A binder for this site has to cover exposed aromatic and aliphatic side chains, spread over strands and loops, while accommodating the charged residues that lie among them. Burying nonpolar surface is usually favorable, whereas taking water away from a charge is costly unless a partner replaces it. The target is an MmcQ/YjbR family DNA-binding protein from Acidobacteriota, and the binder is a 71-residue miniprotein.

Target sequence: MDAERMRAMLLKLPHVAETEAWNTYVLFWAADKSIGGKLFAMMNPVNETNGVITYAAGPKRYAELLEREGVSPSVEFPRSQWVQVERWDVFRQAEWQSELEAAHAIITAKLPKRTRDVLAMPPGERKRVIEGRKAPLARREPKKS

Starting binder sequence: QKEEDATFDSIFKEFNELGSYIKEGGAKKAPKILKKHFFDFIENFDPDKAVEDYREFLKLRKKLIEEVENQ

All structures and changes in binding described here come from computation, with nothing measured at the bench.

The starting binder meets the target mainly through two helices. On the first, Phe8, Asp9, Phe12 and Asn16 face target residues 20 to 22, Trp29 and Lys33. On the second, Leu34, Lys35 and Phe38 gather around target Trp22, while Phe39, Ile42 and Glu43 cover neighboring strands and a loop. Binder Asp46 and Pro47, just past that helix, reach target Arg114 and Gly36, respectively.

The first design makes the substitution Pro31Glu in the binder's second helix, and it is expected to help. The proline has no consistent contact with the target, and the glutamate only grazes target Trp22. Elsewhere, the salt bridge from binder Asp46 to target Arg114 disappears, so the contacts do not explain the gain. One possibility is a steadier helix, since glutamate supplies the backbone NH that proline lacks. Glu31 is carried forward.

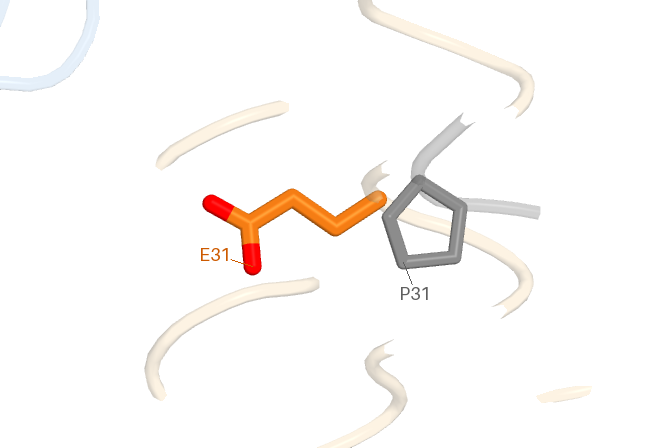
Pro31Glu is shown with the old side chain in gray and the new one in orange; target residues, blue in the close-ups, are too distant to be drawn here. Each close-up shows one of several predicted models, with close polar atoms joined by dashes; a bond that most other predictions lack is treated as absent in the text.

Phe38Glu, farther along the same helix, is strongly disfavored by the calculation. The phenylalanine lies against target Ala21 and Trp22, and with glutamate there the binder cannot be placed reliably. A carboxylate would probably lose water against this nonpolar surface and find no countercharge. The binder keeps Phe38.

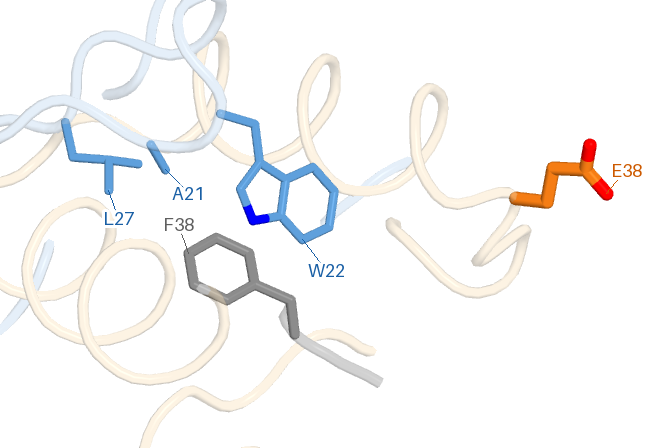
Phe38Glu is overlaid on the earlier design's pose, beside target Ala21, Trp22 and Leu27.

At the next position, Phe39Val is expected to hurt. The binder's ring sits among target Tyr25, Met42, Glu76 and Phe77, whereas valine touches target Phe77 and Arg79. The binder moves, gaining contacts along its first helix but losing the Asp40 salt bridge to target Arg79 and the Glu43 hydrogen bond to target Ser80. Valine seems too short to fill the space, and it is not kept.

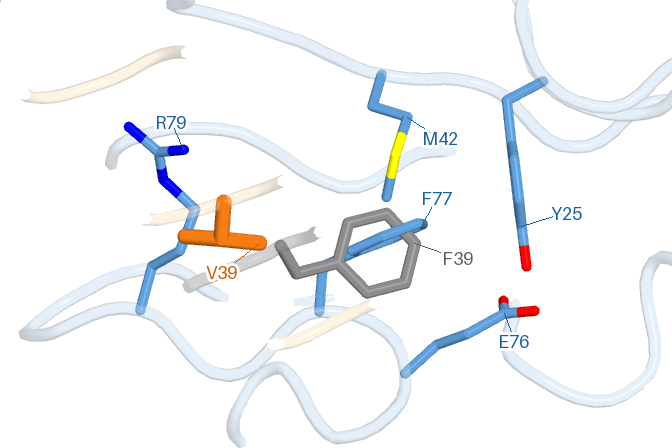
Phe39Val is shown with target Tyr25, Met42, Glu76, Phe77 and Arg79.

Pro47Leu changes the loop after the binder's second helix, and the calculation weighs heavily against it. In the best design so far, the proline only brushes target Arg114, yet the leucine variant has no dependable bound arrangement. So faint a contact cannot account for this. Proline restricts the backbone and may hold the loop in a shape that suits the target. It stays.

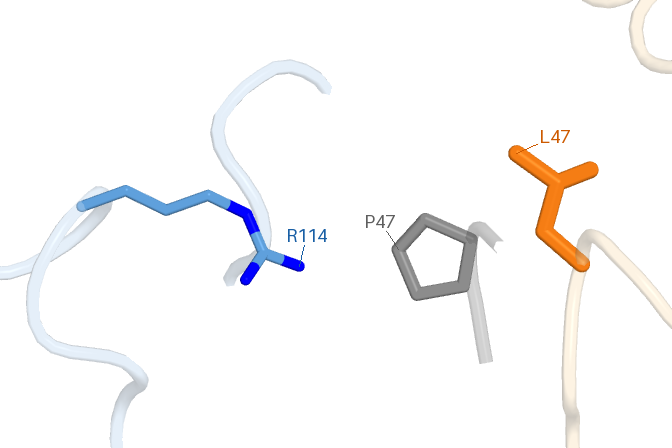
Pro47Leu is overlaid on the earlier design's pose, near target Arg114.

The design with Phe39Ile is disfavored and set aside. Isoleucine retains the ring's contacts with target Met42, Glu76 and Phe77 but misses Tyr25. Binder Lys35 gains a salt bridge to target Glu76, while binder Asp40 loses its bridge to target Arg79. Hydrophobicity alone appears insufficient here, perhaps because a branched side chain cannot match the reach of a flat ring.

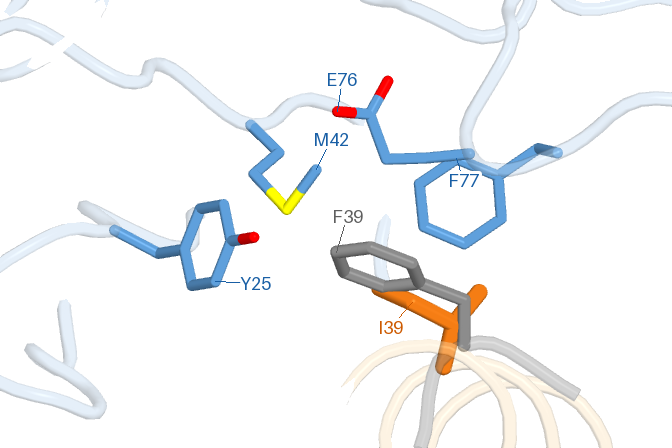
Phe39Ile appears among target Tyr25, Met42, Glu76 and Phe77.

Asp9Ala, on the binder's first helix, leaves predicted binding about the same. The aspartate forms a salt bridge with target Lys33, and alanine has no lasting contact. The binder settles differently, with its Asp5 and Thr7 meeting target Pro136 and its Asp5 pairing with target Arg139, although its Asp40 parts from target Arg79. These changes may cancel, or the original bridge may be worth little in competition with water. Asp9 is retained.

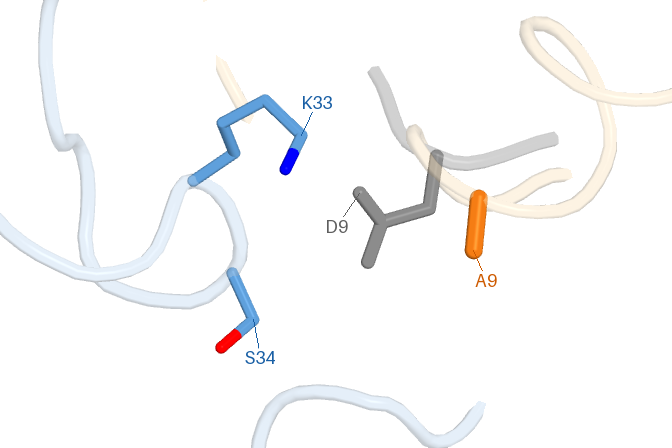
Asp9Ala is shown beside target Lys33 and Ser34.

One residue earlier, Phe8Asp is expected to hurt badly. The binder's phenylalanine rests against target Trp29 and Lys33, and the aspartate variant yields no trustworthy complex. A nearby lysine might seem to invite an acid, but much of a lysine side chain is hydrocarbon. Together with the tryptophan, it likely offers a surface better suited to a ring. The substitution is dropped.

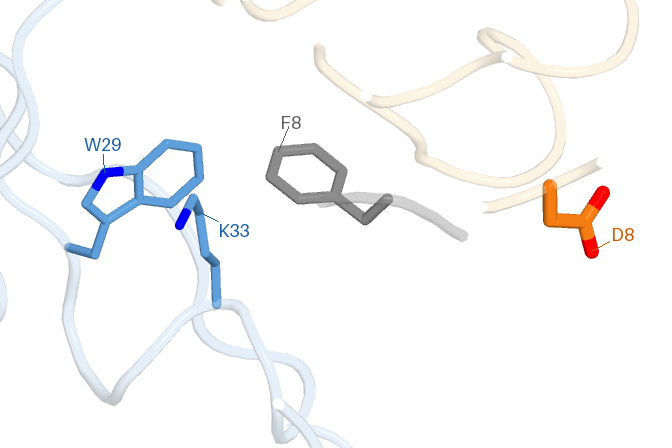
Phe8Asp is overlaid on the earlier design's pose, with target Trp29 and Lys33.

Back on the second helix, the calculation strongly disfavors Phe39Glu. Without the ring against target Tyr25, Met42, Glu76 and Phe77, the binder's position becomes uncertain. The substitution removes nonpolar surface and would bring a negative charge near target Glu76, and both effects plausibly contribute. The best design so far is unchanged.

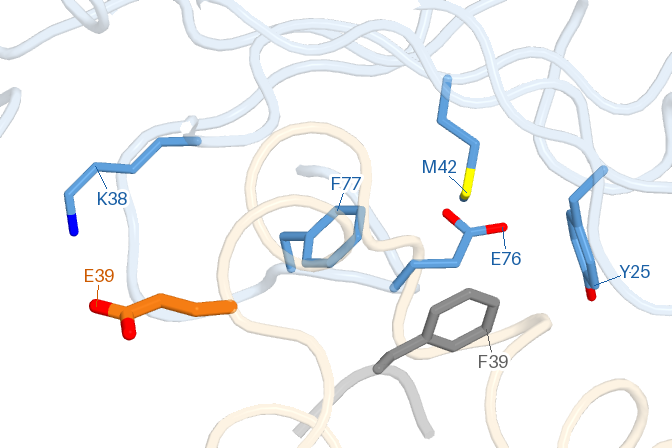
Phe39Glu is overlaid on the earlier design's pose, among target Tyr25, Lys38, Met42, Glu76 and Phe77.

Phe39Lys puts the opposite charge in the same place and is expected to hurt greatly. No reliable bound structure emerges, so nothing can be said about which contacts replace those of the ring. That both charges fare poorly suggests a problem beyond repulsion from target Glu76, namely the loss of a large nonpolar group. Phe39 remains.

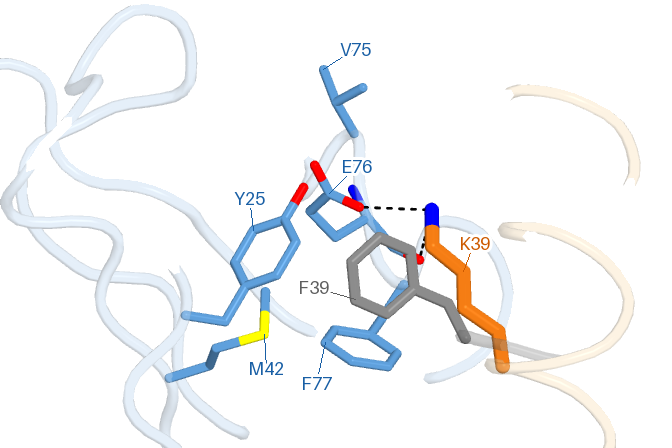
Phe39Lys is shown with target Tyr25, Met42, Val75, Glu76 and Phe77.

The polar but neutral Phe39Gln is heavily disfavored. Glutamine touches target Phe77 and Arg79 and hydrogen bonds to the backbone of target Pro78, leaving the ring's other partners behind. The binder repositions, adding first-helix contacts while its Glu43 loses hold of target Phe77 and Ser80. The new hydrogen bond apparently does not repay the lost packing, and glutamine is not adopted.

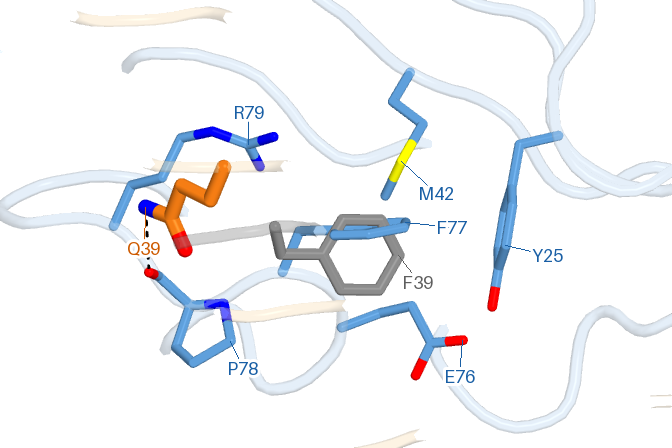
Phe39Gln appears with target Tyr25, Met42, Glu76, Phe77, Pro78 and Arg79.

With Phe39Ser, the expected harm is large. Of the ring's partners, the small serine reaches only target Phe77. In the altered arrangement, binder Phe12 meets target Thr19 and binder Lys23 hydrogen bonds to target Thr24, but these seem poor compensation for leaving target Tyr25 and Met42. The phenylalanine is kept.

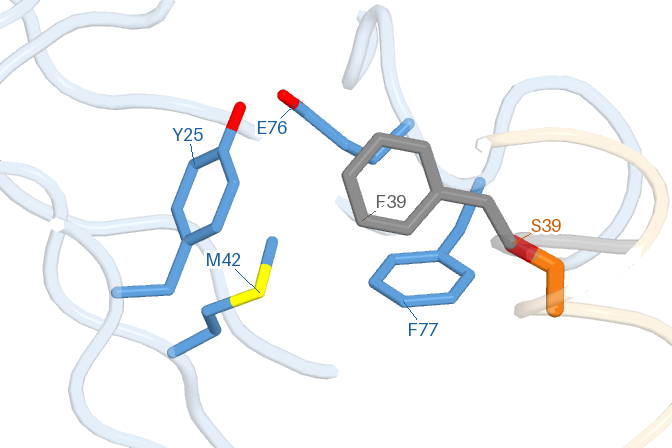
Phe39Ser is shown against target Tyr25, Met42, Glu76 and Phe77.

Phe12Ile, in the binder's first helix, is favored by the calculation. In the best design so far, the phenylalanine leans on target Lys33, while isoleucine sits against target Ala21 on a strand. The binder adjusts so that its Asp5 reaches target Pro136, its Phe38 reaches target Tyr25 and its Pro47 reaches target Ser34, though its Ile42 leaves target Trp29. A smaller nonpolar residue may let the helices seat more comfortably. Ile12 is carried forward with Glu31.

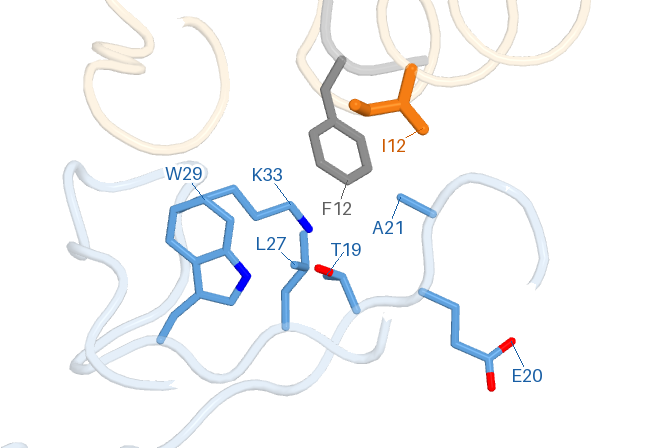
Phe12Ile is shown with target Thr19, Glu20, Ala21, Leu27, Trp29 and Lys33.

On that background, Phe38Leu is expected to help a great deal. The ring contacts target Ala21, Trp22 and Tyr25, and leucine keeps only Trp22. Meanwhile, binder Glu31 comes against target Trp22, and binder Ile42 regains target Trp29 while giving up target Phe77. Read alongside Phe38Glu, this suggests that the position needs a nonpolar side chain but that the ring is bulkier than ideal. A residue can touch less of the target and still allow a better overall fit. Leu38 joins the best design so far.

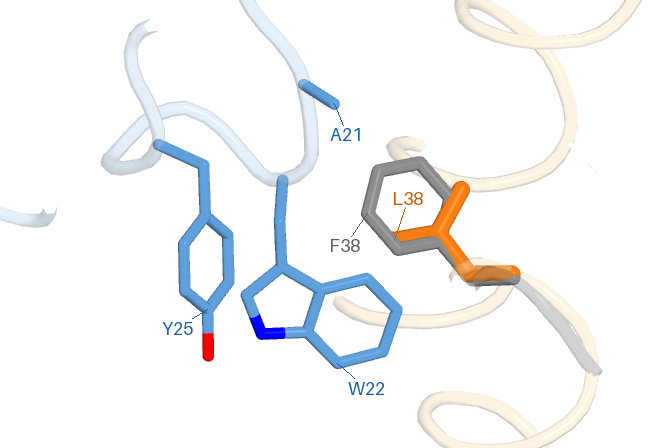
Phe38Leu appears beside target Ala21, Trp22 and Tyr25.

Lys35Leu, a helical turn away, makes essentially no difference to the prediction. Both side chains lie against target Trp22, although binder Glu31 loses its contact with that ring in the variant. The lysine's hydrocarbon stem probably already provides what leucine would offer, and Lys35 stays.

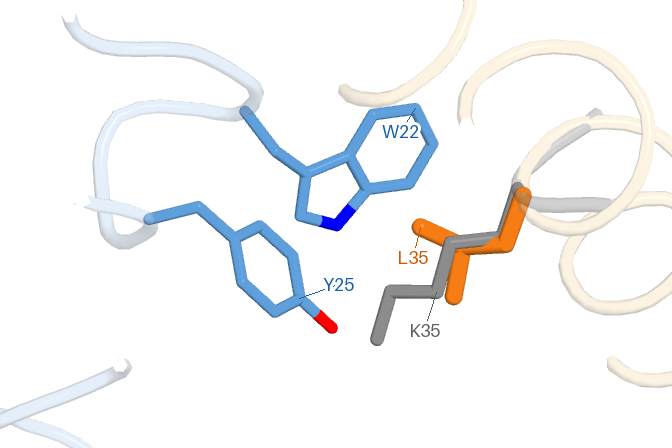
Lys35Leu is shown with target Trp22 and Tyr25.

The calculation disfavors the adjacent substitution Leu34Phe. Leucine and phenylalanine each contact target Trp22, and no other contact changes, which leaves the result unexplained. The larger, stiffer side chain may fit less well between the binder's helix and the tryptophan. Leu34 is retained.

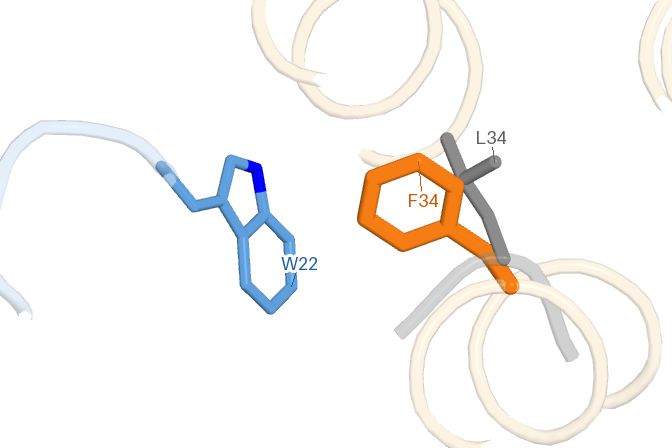
Leu34Phe is shown next to target Trp22.

Phe39Lys, now made in the binder that carries Ile12 and Leu38, is expected to hurt severely. Here the lysine can be placed, and it lies along target Glu76 and forms a salt bridge with it. It gives up the ring's contacts with target Tyr25, Met42 and Phe77, although binder Leu38 picks up that tyrosine. Even a matched charge pair appears to be a poor trade for aromatic packing at this position, and the substitution is discarded.

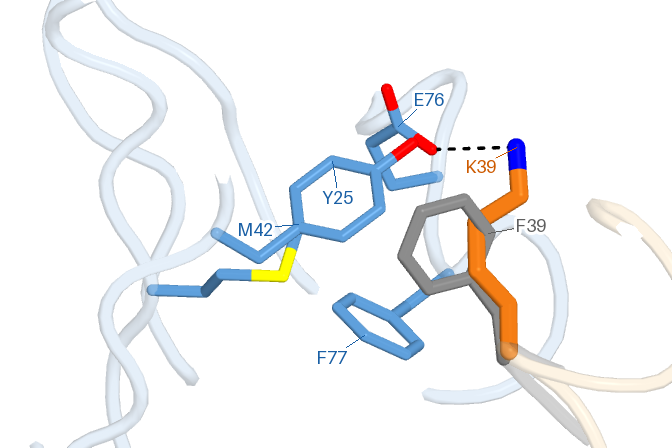
Phe39Lys appears among target Tyr25, Met42, Glu76 and Phe77.

The best design overall combines Pro31Glu, Phe12Ile and Phe38Leu. The calculation strongly favors it over the start and predicts its interface with confidence.

Final binder sequence: QKEEDATFDSIIKEFNELGSYIKEGGAKKAEKILKKHLFDFIENFDPDKAVEDYREFLKLRKKLIEEVENQ

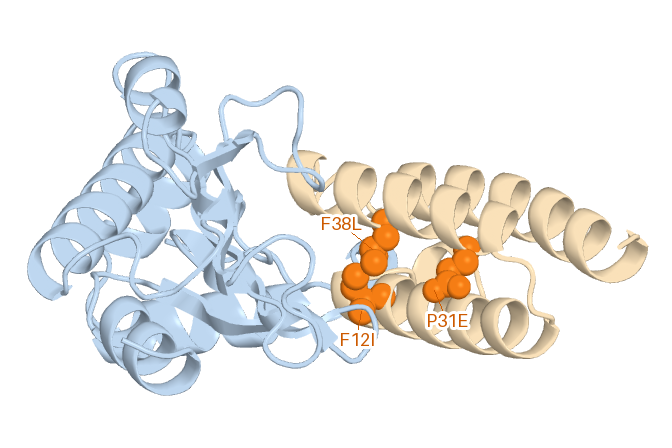
The whole final complex is shown with the target in pale blue, the binder in pale orange and the side chains that differ from the start as orange spheres.

For this target, the predictions favor a nonpolar binder face with each side chain sized to its place. Phenylalanine at binder position 39, against target Tyr25, Met42, Glu76 and Phe77, is preferred to every aliphatic, polar and charged replacement tried. Binder Phe8, against target Trp29 and Lys33, also appears important, though it is compared only with aspartate. Elsewhere, aliphatic residues are favored over phenylalanine: isoleucine at binder position 12 beside target Ala21, and leucine at binder positions 34 and 38 beside target Trp22. Binder Ile42 covers target Leu27, Trp29 and Leu39 in the model, but no substitution tests it.

Around that face, the predictions prefer glutamate to proline at binder position 31 in the helix, and proline to leucine at position 47 in the loop. They tolerate alanine for binder Asp9 and leucine for binder Lys35. Above all, they argue against acids at binder positions 8 and 38, and against exchanging the ring at position 39 for a polar or charged group, even one that gains a hydrogen bond or a salt bridge.